# Substitutions in a minibinder against an archaeal Roadblock/LAMTOR2 domain-containing protein

Target, a Roadblock/LAMTOR2 domain-containing protein from Archaea: MATGKATFQGRQQGINMADVASIEEVLTGLEEYPGVSEAVLVSRSGMHIAGNVPKGAHAETYVAMFAILLGAAETAISELKEKLDTVVINLERSRVMIVNNGPKALFVLRVTPDIDFNGLGDKLGEISQKLEGFL

Starting binder: MEFHEKFSKARKRLFKILDDTPEEELDARVEELIAEYRGDPQFFILFSLSAALVLPEYRAWRNQ

Computed backbone of the complex, before any changes:
């Protein structure tokens, strides 16, 4: 791709550099929310958009696996004719929340088990609205 | 090889196929790539699912 021709992966990462910086700025509120350890915004194809994975995690695999999980969960509940909001995975010392953010993206959060879910939900709604212009 | 290394390499091969392969050959080339991993059933399943998520987004992106 020495000709400067856009590629699928390169375009999603390179062309949105100014948008990525803006998205990172919006995500700071999530990363600073009490009880949130990591927050990452992930495309529905399982590619990193912005934010952070846990230290030592392999980011490419981490984000791809949670995108698969969300898609499988959506398929599993499709007969209920309700929209999937969140998948919660309870770990020994933390929780992982996979949060639907529409047709283009999802959040993956790792949080403390005692986090204020109602407050976090309000914060996620606020962040999601701010992201609408970029996604 | 560890799962994450295998996954990263397989994803790179997939994206190269997307970049280099005309639409009429695309499904066949992706199926060939996925088939290489049949000997590792867990990897095969997870990589197949990853590819299934990527292809519709690639096709949507390409048609813009």
């Amino acid at each position: 791709m020495a000709t400067g021709k856009a590629t699928f992966q390169g375009r999603q990462q390179g062309i949105n550099m100014a948008d990525v910086a803006s998205i990172e700025e919006v995500l700071t509120g999530l990363e600073e929310y009490p009880g949130v350890s990591e927050a990452v915004l992930v495309s529905r194809s399982g590619m990193h958009i912005a934010g952070n994975v846990p230290k030592g995690a392999h980011a490419e695999t981490y984000v791809a696996m949670f995108a698969i999980l969300l898609g499988a969960a959506e398929t599993a509940i499709s007969e209920l004719k309700e929209k999937l909001d969140t998948v919660v995975i309870n770990l020994e010392r933390s929780r992982v929340m996979i949060v639907n953010n529409g047709p283009k993206a999802l959040f993956v959060l790792r949080v403390t088990p005692d986090i204020d879910f109602n407050g976090l939900g309000d914060k996620l709604g606020e962040i999601s609205q701010k992201l609408e212009g970029f996604l | 090889m560890e799962f994450h290394e295998k996954f990263s390499k397989a994803r790179k091969r997939l994206f190269k196929i997307l970049d280099d392969t005309p639409e009429e050959e695309l499904d066949a080339r992706v199926e060939e790539l996925i088939a290489e991993y049949r000997g590792d059933p867990q990897f095969f399943i997870l990589f197949s699912l990853s590819a299934a998520l990527v292809l519709p987004e690639y096709r949507a992106w390409r048609n813009q």

All structures and outcomes here were computed, and none was checked by experiment.

## 1. L49V

Binder L49, in helix 3, lay against target I68. Shortening it was predicted to be tolerated, and the starting design remained the template. Valine still reached I68, although a few contacts elsewhere lapsed.

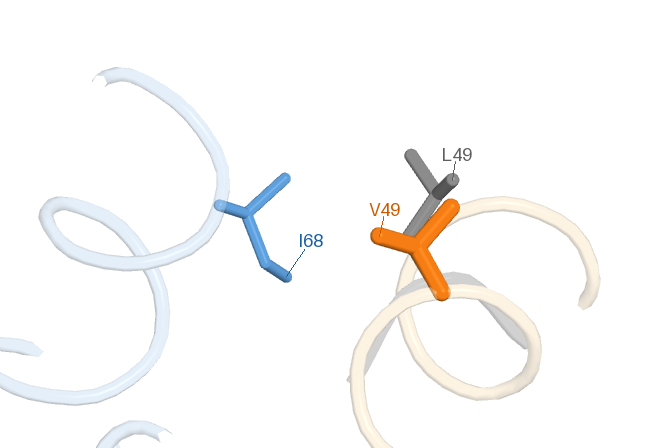
L49V beside target I68, with the old side chain gray, the new one orange and target residues blue. In every panel, a dashed line is a polar contact in that particular model; the description keeps to bonds found in a majority of the models.

## 2. F15H

In binder helix 1, F15 touched target F8, Q9 and M47. Histidine was computed to be neutral and was not kept. It gave up F8 but hydrogen-bonded to Q9, perhaps an even trade.

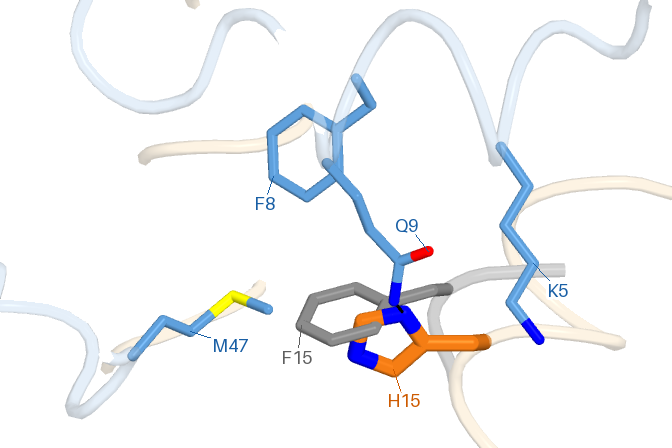
F15H with target F8, Q9 and M47.

## 3. L53Q

Binder L53, in helix 3, rested on target S45, A67 and I68. Glutamine was expected to help, and this mutant became the template. It still packed against A67 and I68 while hydrogen-bonding to the A67 backbone. Its amide probably satisfied a polar group that leucine could only cover.

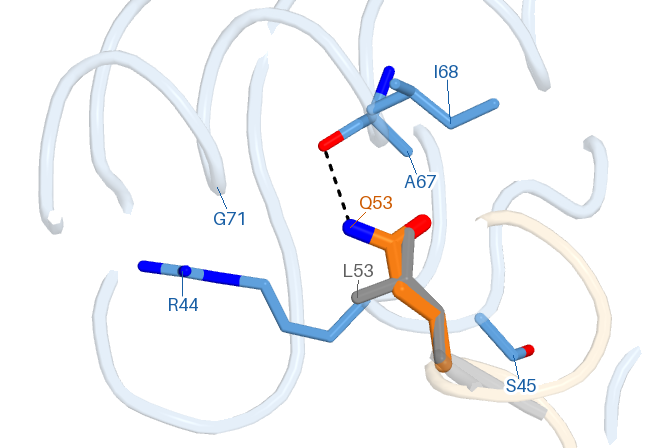
L53Q near target S45, A67 and I68.

## 4. F15K + L18N + Q53R + E57K

Binder F15 and, faintly, L18 touched target F8; Q53 bonded to target A67; and E57 met target F8, Q12, R44 and S45. The mutant was inferior by the score. R53 bonded to the target's R44 and A67 backbones, but K15 and N18 made no steady contact and K57 only grazed S45. Lost packing around F8 may have outweighed the added bond.

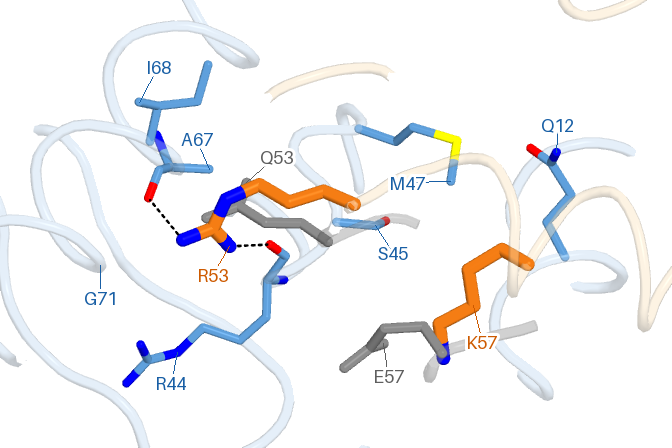
Q53R + E57K near target R44, S45 and A67.

## 5. F3Y + S8T + F15Y + Q64K

Binder F3 covered target T61 and M65, and F15 lay on target F8, Q9 and M47. Binder S8 and Q64 hydrogen-bonded to target E60 and R11, respectively. The combination was predicted to be severely damaging. Although the substitutions looked modest, no reliable complex emerged, so the cause stayed unclear.

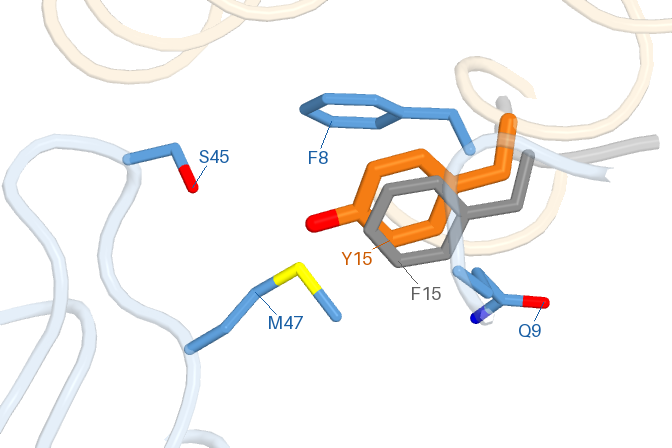
F15Y with target F8, Q9 and M47.

## 6. H4K + F7W + F15L + Q53T

Binder H4 touched target H58, F7 covered target T61, A64 and M65, and F15 and Q53 held their contacts around target M47 and A67. This set was expected to hurt badly. The binder could not be placed with confidence; tryptophan may have crowded the target helix, or threonine fallen short of A67.

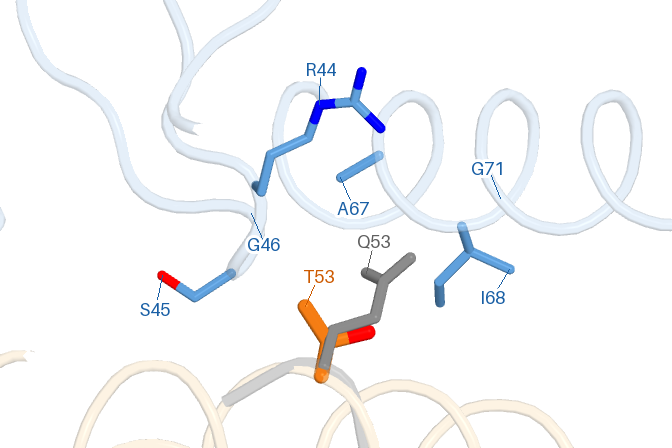
Q53T laid onto the earlier design's pose, near target A67 and I68.

## 7. F3Y + R11A + L46A + S50K

Binder F3 and L46 both touched target M65. Binder R11 brushed the target's S45–M47 loop, E60 and A64, while S50 grazed target I68. The result was computed to be highly unfavorable, with no dependable binding mode. Two truncations to alanine might have hollowed the interface, but neither was isolated.

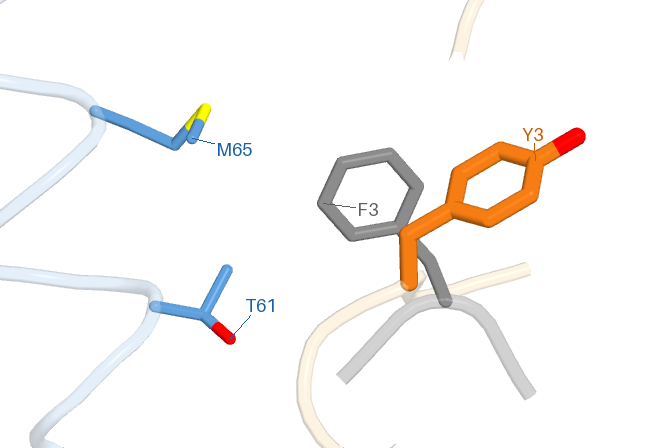
F3Y laid onto the earlier design's pose, beside target T61 and M65.

## 8. F7V + S8N + S50N + E57Y

Binder F7 lay on target T61, A64 and M65, S8 bonded to target E60, S50 skimmed target I68, and E57 bonded to target Q12. By the score, the mutant was far inferior, and its placement was uncertain. Losing a ring at 7 and a carboxylate at 57 could each have contributed.

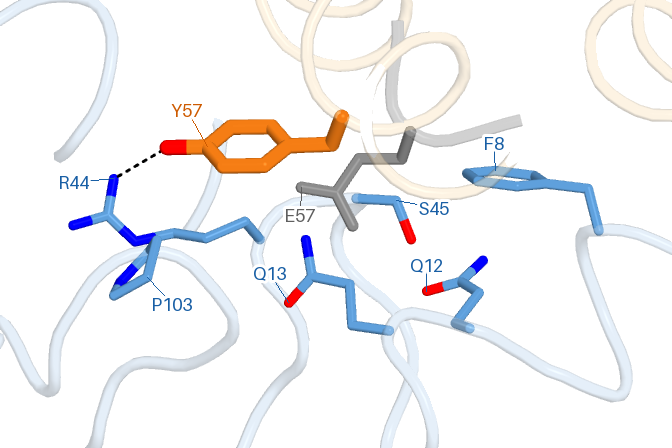
E57Y near target F8, Q12, R44 and S45.

## 9. S50N + A52P + Q53L + P56E

Within binder helix 3, S50 grazed target I68, Q53 bonded to target A67, and A52 and P56 had no steady partner. These substitutions were predicted to be tolerated, leaving the template unchanged. L53 lacked the A67 bond, but N50 bonded to the target S45 backbone and binder R11 formed a salt bridge with target E60. Gains and losses may have cancelled.

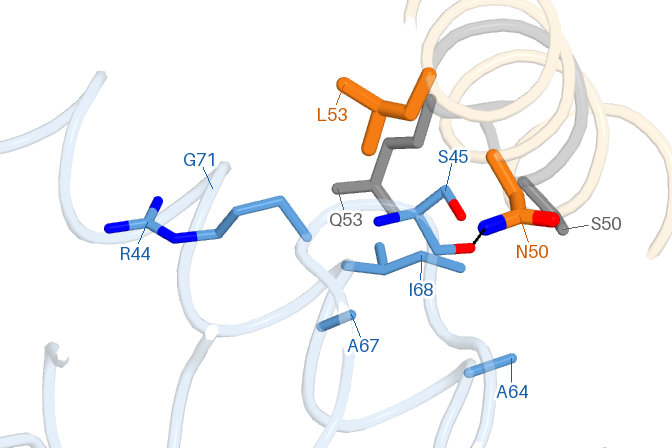
Q53L + S50N near target S45, A67 and I68.

## 10. K16A

Binder K16, in helix 1, had no lasting target contact. Its replacement was expected to neither help nor hurt, and was set aside. Alanine made no contact either, which probably explained the indifference.

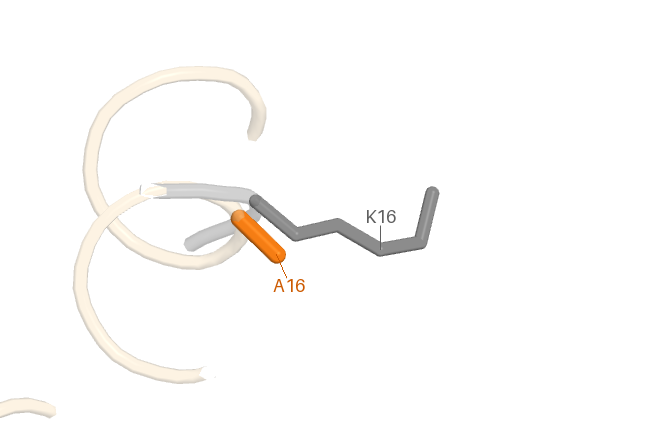
K16A, with no target residue close enough to draw.

## 11. K16A + D20N + S50N + P56E

Of these binder residues, only S50 reached the target, lightly touching I68. The mutant was computed to be favorable and became the template. N50 packed on I68 and bonded to the target S45 backbone, while binder R11 engaged that backbone and target E60. A few packing contacts lapsed.

Unlike in mutant 9, these polar links came with Q53 retained, which may explain the gain. Removing proline could also have steadied helix 3, so no single substitution could take the credit.

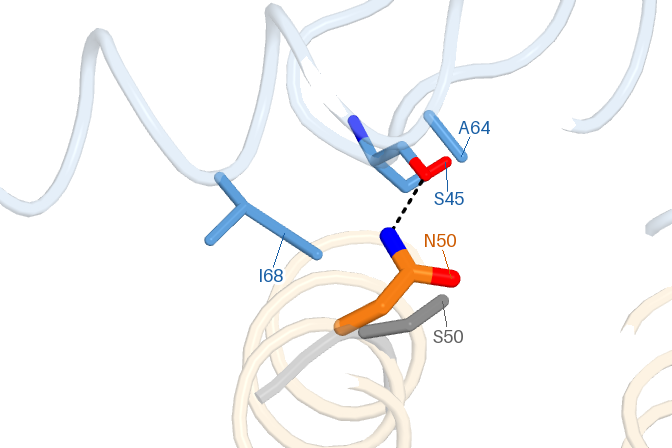
S50N among target S45, A64 and I68.

## 12. F15D + D19E + E57L + Y58D

Binder F15, D19, E57 and Y58 surrounded target F8, with E57 also bonded to target S43, S45 and R11. The changes were predicted to be damaging. D58 formed a salt bridge with target R11, but L57 could not keep glutamate's bonds, D15 touched only F8, and binder R11 lost its bridge to target E60. One new charge pair apparently could not repay those losses.

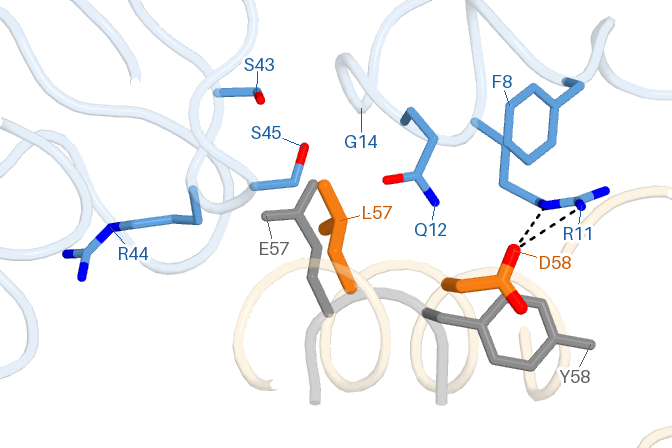
E57L + Y58D near target F8, R11, S43 and S45.

## 13. K6L + K9A + F43V + L49Y

Binder L49 touched target I68, whereas K6, K9 and F43 had no steady target contact. This mutant was superior by the score and took over as template. Y49 kept I68, extended to G71 and hydrogen-bonded to the G71 and A72 backbones; binder F7 also reached I68. Glycine's lack of a side chain plausibly left room for the ring, though the other substitutions may have contributed.

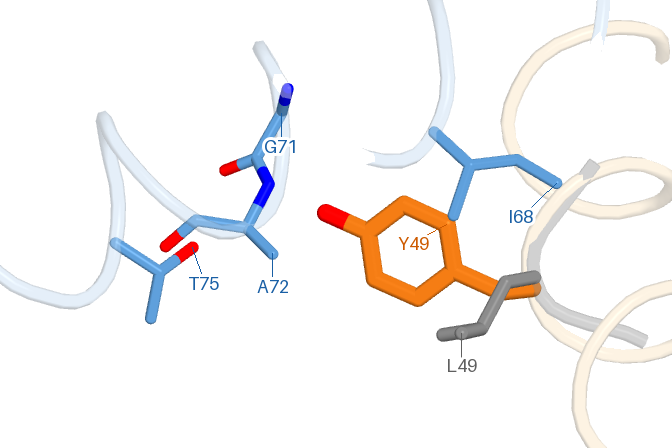
L49Y along target I68, G71, A72 and T75.

## 14. H4F + D19E + Y49L + Y58L

Binder H4 bonded to target H58, and Y49 to the target G71 and A72 backbones; D19 and Y58 touched target T7 and F8, respectively. Together the substitutions were expected to hurt greatly. F4, L49 and L58 still packed, but the hydrogen bonds at 4 and 49 vanished and E19 barely made contact. Nonpolar packing alone seemed insufficient.

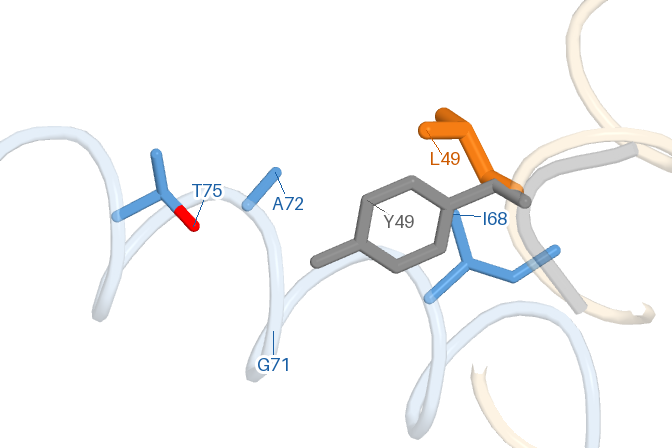
Y49L along target I68, G71, A72 and T75.

## 15. Q53E + V54M + E57R + Y58P

This stretch of binder helix 3 touched target F8, S45 and I68, with Q53 bonded to A67 and E57 to the S43–S45 segment. The mutant was computed to be strongly unfavorable, yielding no trustworthy complex. Glutamate at 53 would normally be unable to donate a hydrogen bond, arginine reversed the charge at 57, and proline may have distorted the helix.

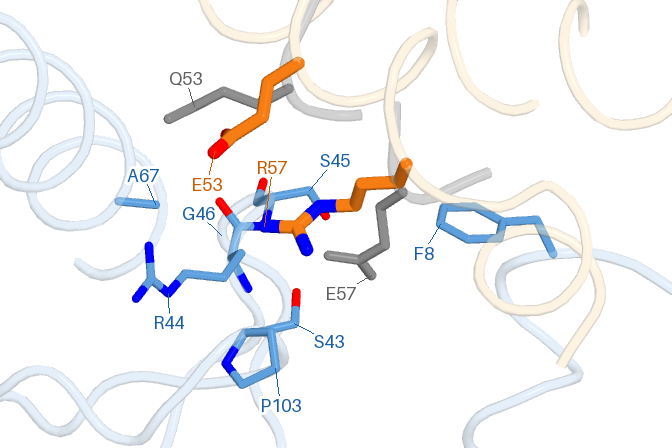
E57R + Q53E laid onto the earlier design's pose, near target S43, S45 and A67.

## 16. R11K

Binder R11, in helix 1, bonded to the target S45 and G46 backbones, paired with E60 and packed on A64. Lysine was predicted to be very damaging. Despite keeping the charge, it only brushed S45, G46 and A64, and the salt bridge disappeared. Arginine's longer reach and branched hydrogen-bond donors were probably needed to hold loop and helix at once.

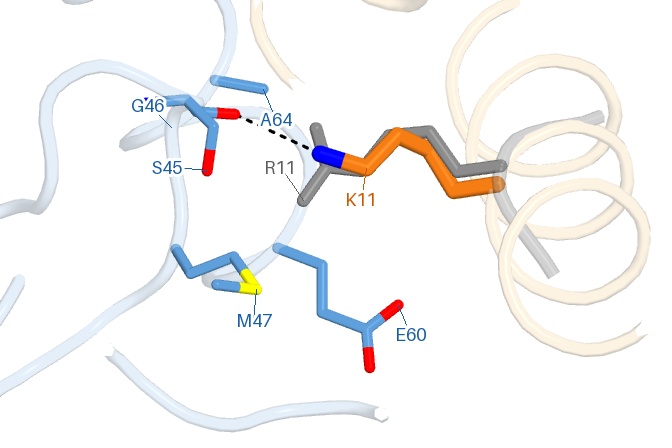
R11K among target S45, G46, E60 and A64.

## 17. F15L

Binder F15 still lay on target F8, Q9 and M47. Leucine was about equal by the score and was not adopted. It touched the same residues, suggesting that this position did not require an aromatic ring.

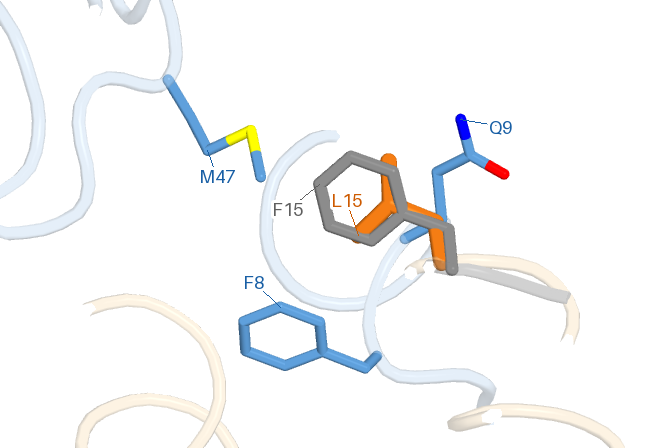
F15L with target F8, Q9 and M47.

## 18. R11K + F15W + Q53Y + E57L

Binder R11, Q53 and E57 all touched target S45 and supplied hydrogen bonds, while F15 packed beside target M47. The set was expected to hurt severely, and no convincing placement was found. R11K alone had been very costly, so it may have accounted for much of the loss.

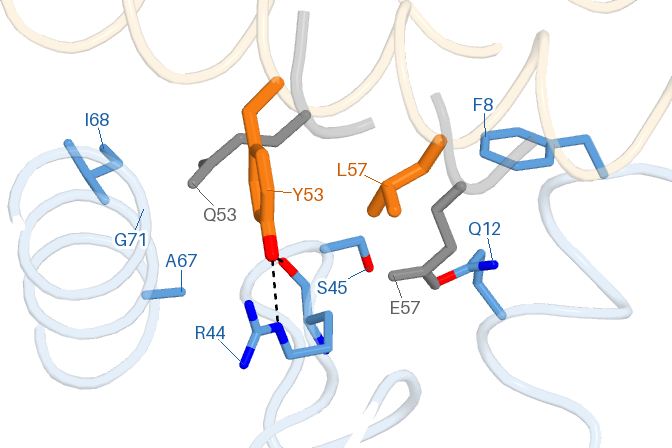
E57L + Q53Y near target F8, S45, A67 and I68.

## 19. R11Q + L46K + E57I + Y58F

Binder R11 and E57 bonded to the target's S45 loop, L46 touched target I68, and Y58 lay against target F8. By the score this mutant was much inferior, with an unreliable pose. Removing both charged anchors and putting lysine against a nonpolar surface were plausible causes.

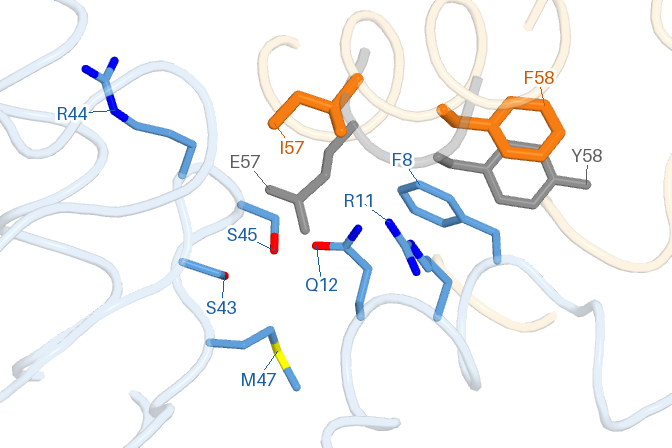
E57I + Y58F near target F8, S43 and S45.

## What this target wants

Mutant 13 was the best design, predicted to be far superior to the start and to form a confidently modelled interface. It carried K6L + K9A + K16A + D20N + F43V + L49Y + S50N + L53Q + P56E.

Final binder: MEFHELFSAARKRLFAILDNTPEEELDARVEELIAEYRGDPQVFILFSYNAAQVLEEYRAWRNQ

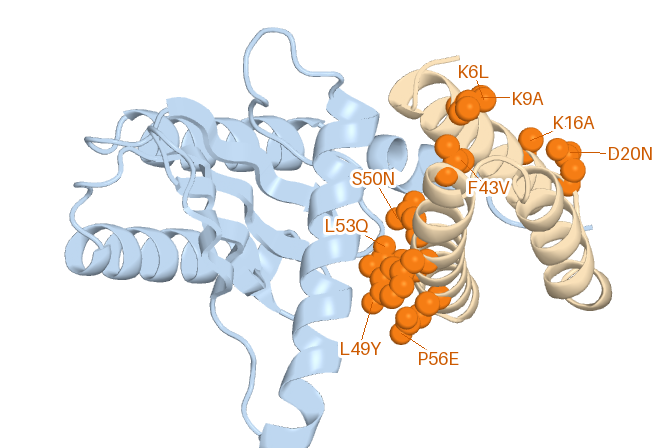
The final complex, with the target pale blue, the binder pale orange and side chains that differ from the start as orange spheres.

The predictions favored a polar network around the target's S45 loop, made by binder R11, N50, Q53 and E57. Single substitutions supported arginine over lysine at 11, where it bridged to target E60, and glutamine over leucine at 53, where it bonded to the target A67 backbone. Evidence for N50 and E57, and for Y49 and H4 bonding to target G71, A72 and H58, came only from combinations.

Nonpolar packing framed this network. Binder F3, F7 and L46 covered the target helix from T61 to I68, while F15, L18, Y58 and W61 surrounded target F8. Position 15 tolerated leucine or histidine.

The predictions argued against replacing binder R11, even with lysine. With less certainty, they also disfavored losing the carboxylate at 57, placing charges at 15, and exchanging hydrogen-bonding side chains at 4 and 49 for purely nonpolar ones.